Mutating a nanobody against glycine cleavage system H protein

The target is glycine cleavage system H protein from Aquificota.

Target sequence: MEFPEDLLYTREHTWARQEEDGRVVIGVTEFVQRELGEISYVELPPEGEKVSQMEVIGSVESLRGVTEIYSPLSGTVMEVNELLLDDPTVINDDPYGEGWIAVVELEDPSELDRLMDAWDYQALIERELEGFSLEDDEEE

Starting nanobody: QVQLQESGGGLVQAGGSLRLSCAASGSDFSTLEVGWYRQAPGKQREFVAISKGDRTDVAGSVKGRFTISRDNAKNTVYLQMNSLEPEDTAVYYCNVLDDEGMYWGQGTQVTVSA

Folding the sequences together gives this model.
């Protein structure tokens, strides 16, 4: 499983890439596409929508279930990846590249300090993979 | 902000035991996920053990030899390491995951001699 070092991550398995000019590209991690298998539908946020850090902004769906997309950062949705409306399996093939979800104009740069780097996110994934045998109905 | 202090590392012969401690300050430890990780020279970091609430688990490679436990009154998590092998030689890190992020200790060296 890959953990690109140029990205920041959330506990809810979304990633953020800082771009020039204060934009941030966001998507779901490889962990999400592994858990869902072949993705059949993506609900994208509307362009122009204002979102808050860790707000649900969309969803990713497969035959195995639905995963909500949580925004890693507060800001305004400037662009969405409409390719996913035609071919959501792009997320399966390239979750960190062509499978991007939205571009957000960052409202508060200090929110980046609350995100995980690849080192921290990898530790989270390692404990979640070991915790699958201990997993129960807890969901908060 | 949570602050972490590991202790209990050292040199031990193969077959011996050590008990590592991870003490936390700055937050109520009872609500925290606490993990142990290790990194040997030239190797990737690996997961060792986790404590979340009343649940615990250890990595397959140390199952039956390592036990994680917690004393919430002291804000301390312990890693009991028994039947140590030279392959257990590494820097051991505790970490904590809370609502604000993930925090790491500085690590403690464990060296197991043949």
């Amino acid at each position: 499983m890959e953990f690109p070092e140029d990205l920041l991550y959330t506990r809810e398995h979304t990633w953020a890439r800082q771009e020039e000019d204060g934009r941030v590209v966001i998507g779901v991690t490889e962990f999400v596409q592994r858990e869902l298998g072949e993705i059949s539908y993506v609900e994208l946020p509307p362009e122009g929508e204002k979102v808050s850090q860790m707000e649900v902004i969309g969803s990713v769906e497969s035959l195995r279930g639905v995963t909500e997309i949580y925004s890693p950062l507060s800001g305004t949705v400037m662009e969405v990846n409409e390719l996913l409306l035609d071919d959501p399996t792009v997320i399966n093939d390239d979750p960190y590249g062509e499978g991007w979800i939205a571009v957000v104009e960052l409202e508060d740069p200090s929110e980046l300090d609350r995100l995980m780097d690849a080192w921290d996110y990898q530790a989270l994934i390692e404990r979640e993979l070991e915790g699958f045998s201990l997993e129960d109905d807890e969901e908060e | 902000q949570v602050q972490l202090q590991e202790s209990g590392g050292g040199l031990v012969q193969a077959g011996g035991s050590l008990r590592l401690s991870c003490a936390a300050s700055g937050s109520d430890f009872s609500t925290l996920e606490v993990g142990w990780y290790r990194q040997a020279p030239g190797k990737q970091r690996e997961f060792v053990a986790i404590s979340k609430g009343d649940r615990t688990d250890v990595a397959g490679s140390v199952k039956g030899r390592f036990t994680i436990s917690r004393d919430n009154a002291k804000n301390t998590v312990y890693l009991q390491m028994n039947s140590l092998e030279p392959e257990d030689t590494a820097v051991y890190y505790c970490n904590v995951l809370d609502d604000e992020g993930m925090y790491w200790g500085q690590g403690t060296q464990v060296t197991v001699s043949a």

Nothing here is measured in a lab: every structure and every outcome is a computed prediction.

Round 1 makes K52A in the binder's CDR2, where the lysine has no lasting target contact. With K52A introduced, predicted affinity falls, so the starting design remains the incumbent. The alanine makes no lasting contact either, leaving the loss unexplained.

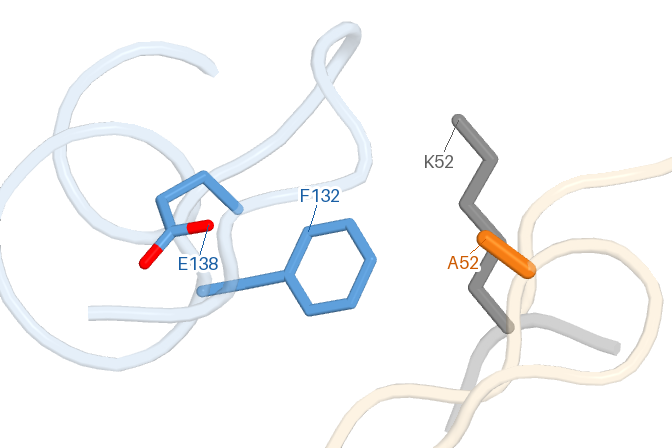
K52A near target F132 and E138, with the old side chain gray, the new one orange and target residues blue. The close-ups each come from a single predicted structure, whose polar contacts are dashed; the text counts only contacts that most of the models share.

Round 2 combines T56P in CDR2 with N95F and D98W in CDR3. T56 has no stable partner, N95 hydrogen-bonds to target R127, and the D98 backbone bonds to target R11. Bearing these mutations, the binder is predicted to bind far less strongly. It cannot be placed reliably, so a backbone distorted by proline or crowding by the rings is only a guess.

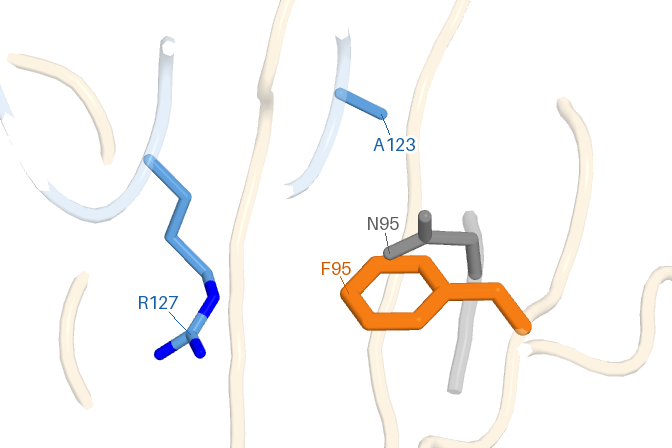
N95F beside target A123 and R127.

Round 3 tries E33Y in CDR1, R55T in CDR2 and M102F in CDR3. E33 and R55 form salt bridges with target R127 and D136 respectively, while M102 rests on target D120, A123 and L124. Predicted affinity stands far below the incumbent's. No dependable pose emerges, though removing two charge pairs could contribute.

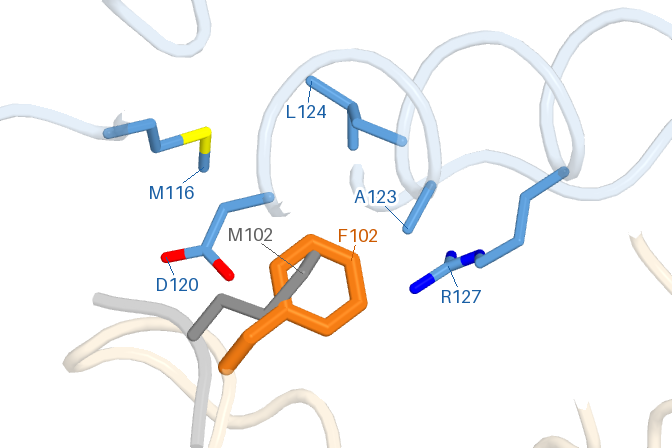
M102F with target M116, D120, A123, L124 and R127.

Round 4 makes D57G in CDR2, where the aspartate grazes target E130 and S133. The modelled complex binds more tightly, and this variant becomes the incumbent. Glycine brushes target G131 and F132. Binder K52 gains a salt bridge to target E128 and binder L97 reaches target R127, although binder Y37 loses its hydrogen bond to that arginine and binder E33 nears the like-charged E128. Removing an acid beside target E130 may let the loop settle better.

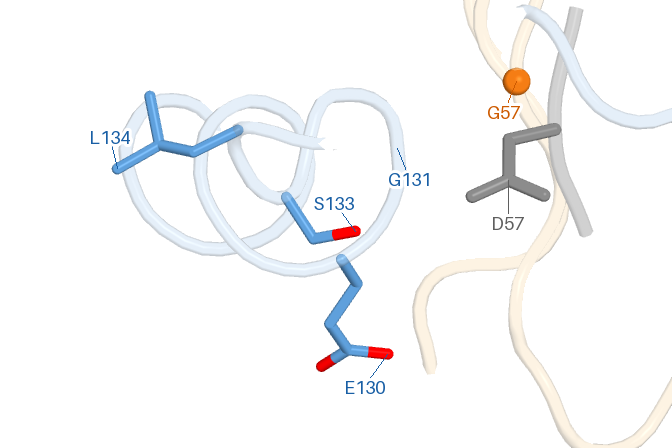
D57G with target E130, G131, S133 and L134.

Round 5 combines I50Y and T56V in CDR2 with L97E in CDR3. I50 lies against target R127 and F132, T56 skims target G131 and F132, and L97 contacts target R11 and R127. With these mutations, predicted affinity drops sharply. E97 forms salt bridges with both arginines, but Y50 and V56 lose target F132, and binder K52 loses both its partners. New charge pairs apparently cannot offset a loosened CDR2.

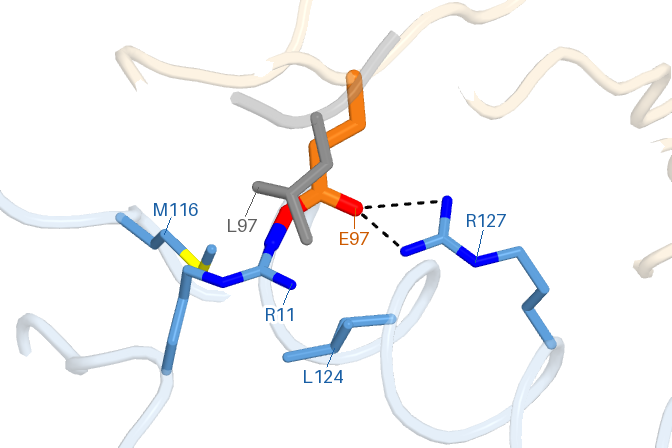
L97E with target R11, M116, L124 and R127.

Round 6 tries K52Y, G57V and, in CDR3, D99E. K52 engages target E128 and F132, G57 brushes target G131 and F132, and D99 pairs with target R11. This binder is expected to bind much less strongly. V57 settles on target E130 and L134, while Y52 disengages and E99 only grazes R11. The two lost salt bridges, or added bulk at position 57, may be responsible.

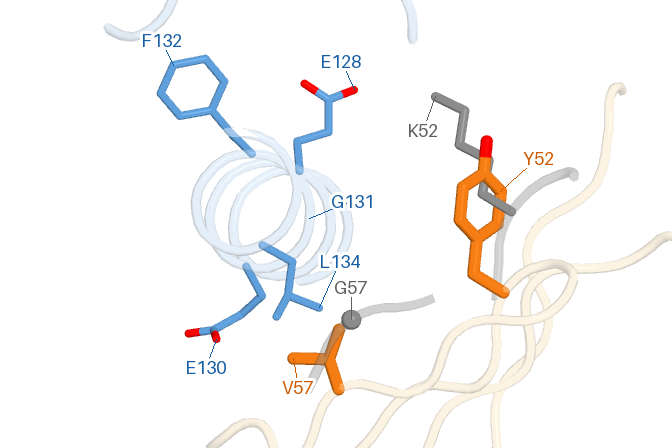
G57V and K52Y with target E128, E130, G131, F132 and L134.

Round 7 combines D54H in CDR2 with T56F and L97E. D54 has no regular partner, T56 skims target G131 and F132, and L97 leans on target R11 and R127. Computed affinity stands far below the incumbent's, with no trustworthy pose to inspect. L97E has now accompanied two large losses, which is suggestive but does not isolate it.

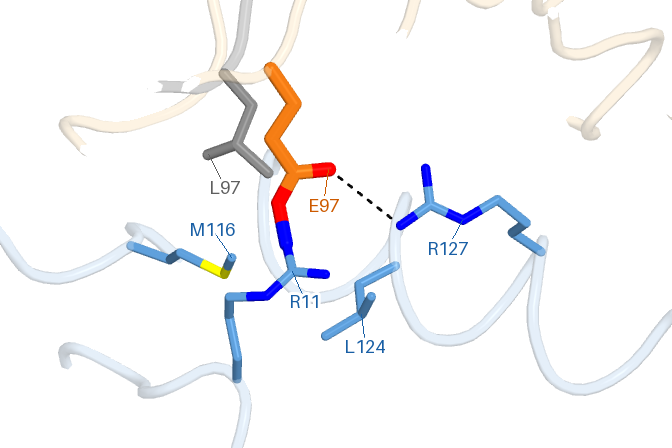
L97E among target R11, M116, L124 and R127.

Round 8 makes E100L in CDR3, where the glutamate only just reaches target R114. The complex is predicted to bind more tightly, and E100L is kept. Leucine nestles against target Q53, M54 and R114. Binder L97 and M102 pick up target M116, and binder D98 pairs with R114, while binder D99 loses its bridge to target R11. A nonpolar side chain probably suits the methionine and the aliphatic stretches of its neighbours.

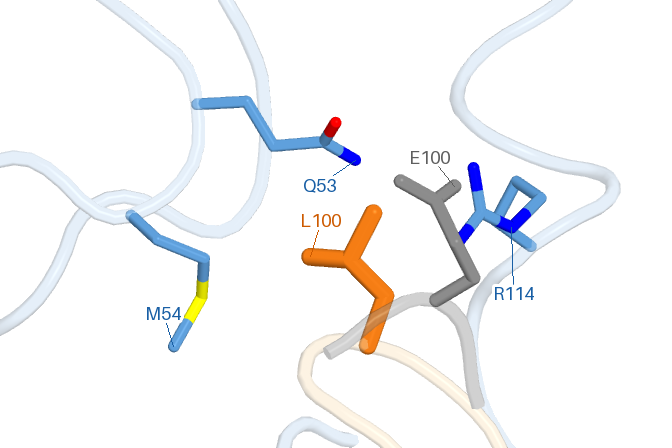
E100L with target Q53, M54 and R114, the old binder overlaid on the new pose.

Round 9 combines E33D, K52A and, in CDR3, G101R. E33 bridges target R11 and R127 but sits near target E128, K52 holds E128 and target F132, and G101 grazes target R114 and M116. With these introduced, predicted affinity rises, and all three are carried forward. D33 keeps the R127 bridge, A52 brushes F132, and R101 skims target D113 and R114. The shorter acid may ease repulsion from E128, though credit cannot be assigned. K52A, unfavourable alone earlier, is either harmless here or outweighed.

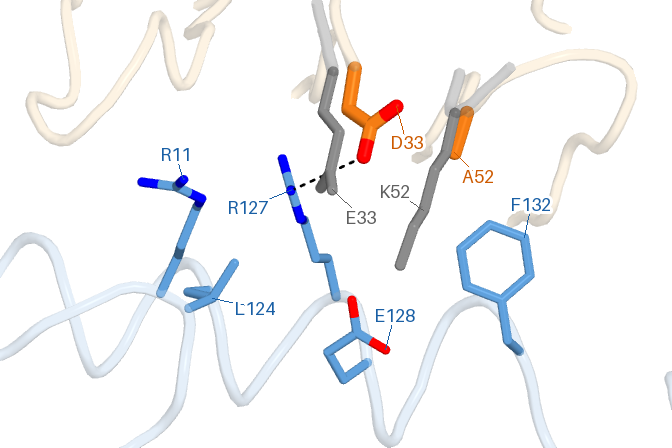
E33D and K52A with target R11, L124, R127, E128 and F132.

Round 10 changes CDR3 with L97I, D99S and L100F. L97 touches target R11 and M116, D99 has a backbone bond to R11 and a salt bridge to target R114, and L100 covers target Q53, M54 and R114. The resulting binder is predicted to bind less strongly. I97 and F100 keep the same partners, while S99 merely grazes R11. Lost polar bonds or a subtly poorer fit could explain the decline.

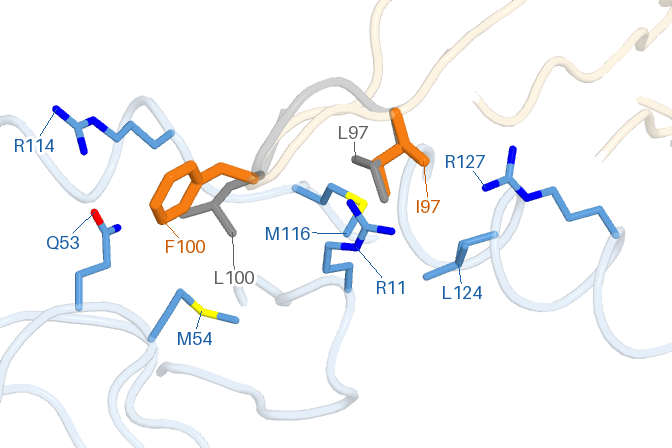
L100F and L97I with target R11, Q53, M54, R114, M116, L124 and R127.

Round 11 tries A52Y, G57A and L100R. A52 and G57 lightly touch target F132, G57 also brushes target G131, and L100 sits on target Q53, M54 and R114. Modelled affinity stands far below the incumbent's. Y52 and A57 press on F132 and G131 respectively, but R100 retains only R114, and binder D99 loses its bonds. Placing a positive charge against a target arginine is a plausible cost.

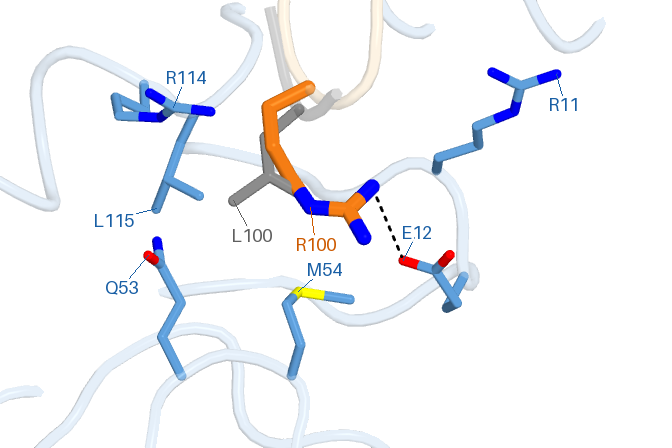
L100R with target R11, E12, Q53, M54, R114 and L115.

Round 12 combines R55I, T56I and N95W. R55 rests on target F132, T56 grazes it, and N95 just reaches target A123. The complex is expected to bind far less tightly, and its pose is uncertain. As in round 2, an aromatic residue at position 95 may lack room, but neither round tests that alone.

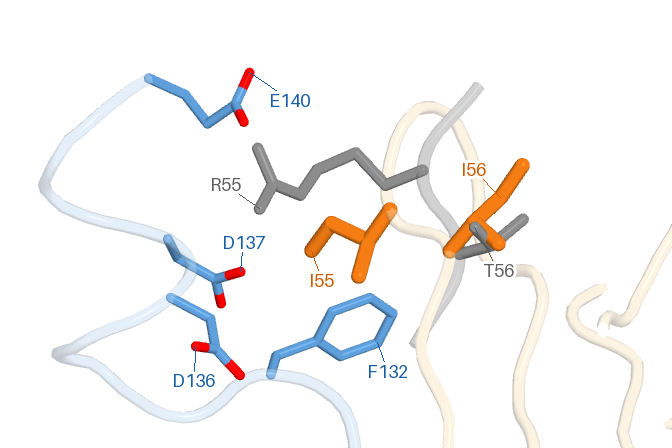
R55I and T56I with target F132, D136, D137 and E140, the variant overlaid on the earlier design's pose.

Round 13 makes T56Y, where the threonine skims target F132. With T56Y introduced, predicted affinity holds roughly steady, and the incumbent stays. Tyrosine also only skims F132, suggesting a peripheral position with room to spare.

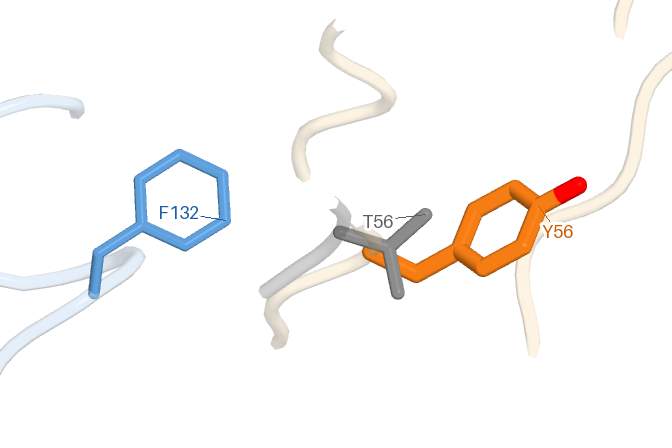
T56Y beside target F132.

Round 14 combines R55S, D99Q and R101S. R55 lies on target F132, D99 bonds to target R11 and R114, and R101 brushes target D113 and R114. Bearing these mutations, the binder is predicted to bind more strongly and becomes the incumbent. S55 keeps F132, Q99 grazes R11, and S101 hydrogen-bonds to both the backbone and side chain of R114. Binder D33 and D98 regain bonds to R11, and D98 bridges R114. A small hydroxyl likely suits R114 better than another positive charge, though the three effects are not separated.

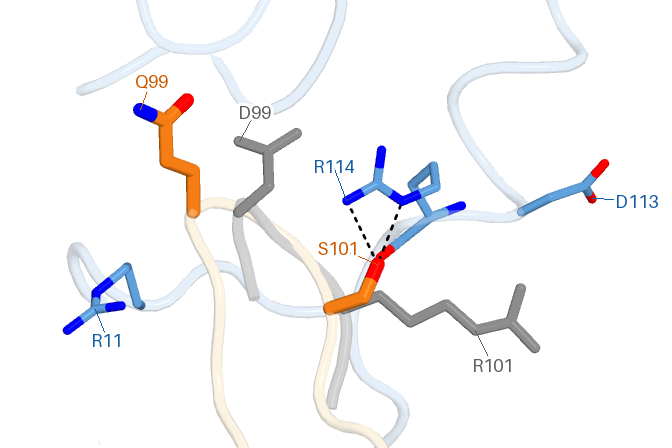
R101S and D99Q with target R11, D113 and R114.

Round 15 makes L97W, where leucine contacts target R11 and M116. Predicted affinity stands far below the incumbent's. Tryptophan keeps R11 but trades M116 for target L124 and R127. Binder D33 and D98 lose their bonds to R11, so the large ring probably disrupts that network.

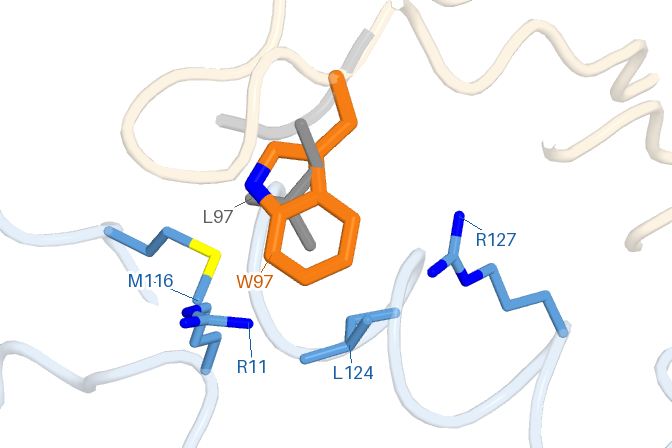
L97W with target R11, M116, L124 and R127.

Round 16 makes S101G, removing the serine that hydrogen-bonds to target R114. The modelled complex binds less tightly, so serine stays. Glycine only brushes target R114 and M116, supporting the idea that the serine's bonds contribute.

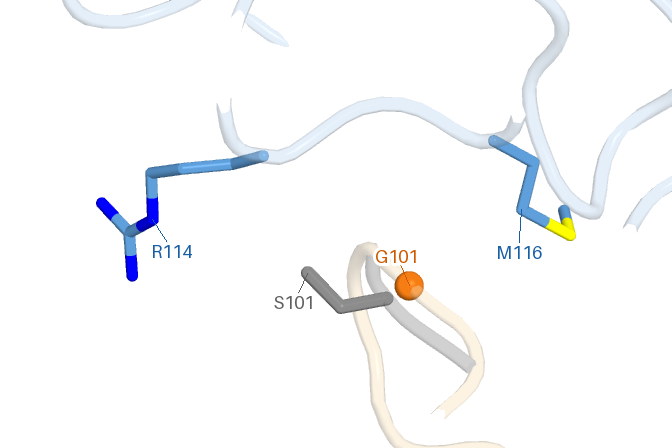
S101G with target R114 and M116.

The best design comes from round 14. It carries E33D, K52A, R55S, D57G, D99Q, E100L and G101S, and is predicted to bind far more strongly than the start.

Final nanobody: QVQLQESGGGLVQAGGSLRLSCAASGSDFSTLDVGWYRQAPGKQREFVAISAGDSTGVAGSVKGRFTISRDNAKNTVYLQMNSLEPEDTAVYYCNVLDQLSMYWGQGTQVTVSA

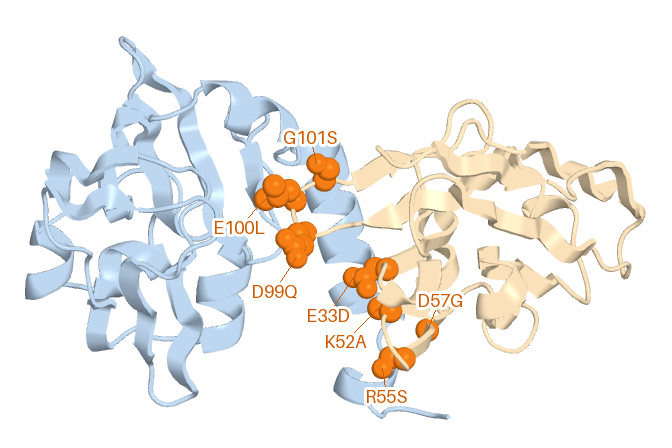
The final complex, with the target pale blue, the binder pale orange and side chains that differ from the start as orange spheres.

The predictions favour a binder that covers the target's helical stretch from W119 to G131 with framework Y37, R45, F47 and W104, joined by I50 and M102. Those framework residues are never varied, so their role rests on modelled contacts alone. Around them, the favoured binder has aspartates at 33 and 98 for target R11, R114 and R127, leucine at 97 for target R11 and M116, leucine at 100 for target Q53 and M54, and serine at 101 for target R114. Glycine is favoured at binder position 57, and small residues at 52 and 55 suffice against target F132.

The predictions disfavour tryptophan at binder position 97, acids at 57 and 100, and glycine at 101. On weaker evidence from combined mutations, they also argue against aromatics at 95, glutamate at 97 and arginine at 100.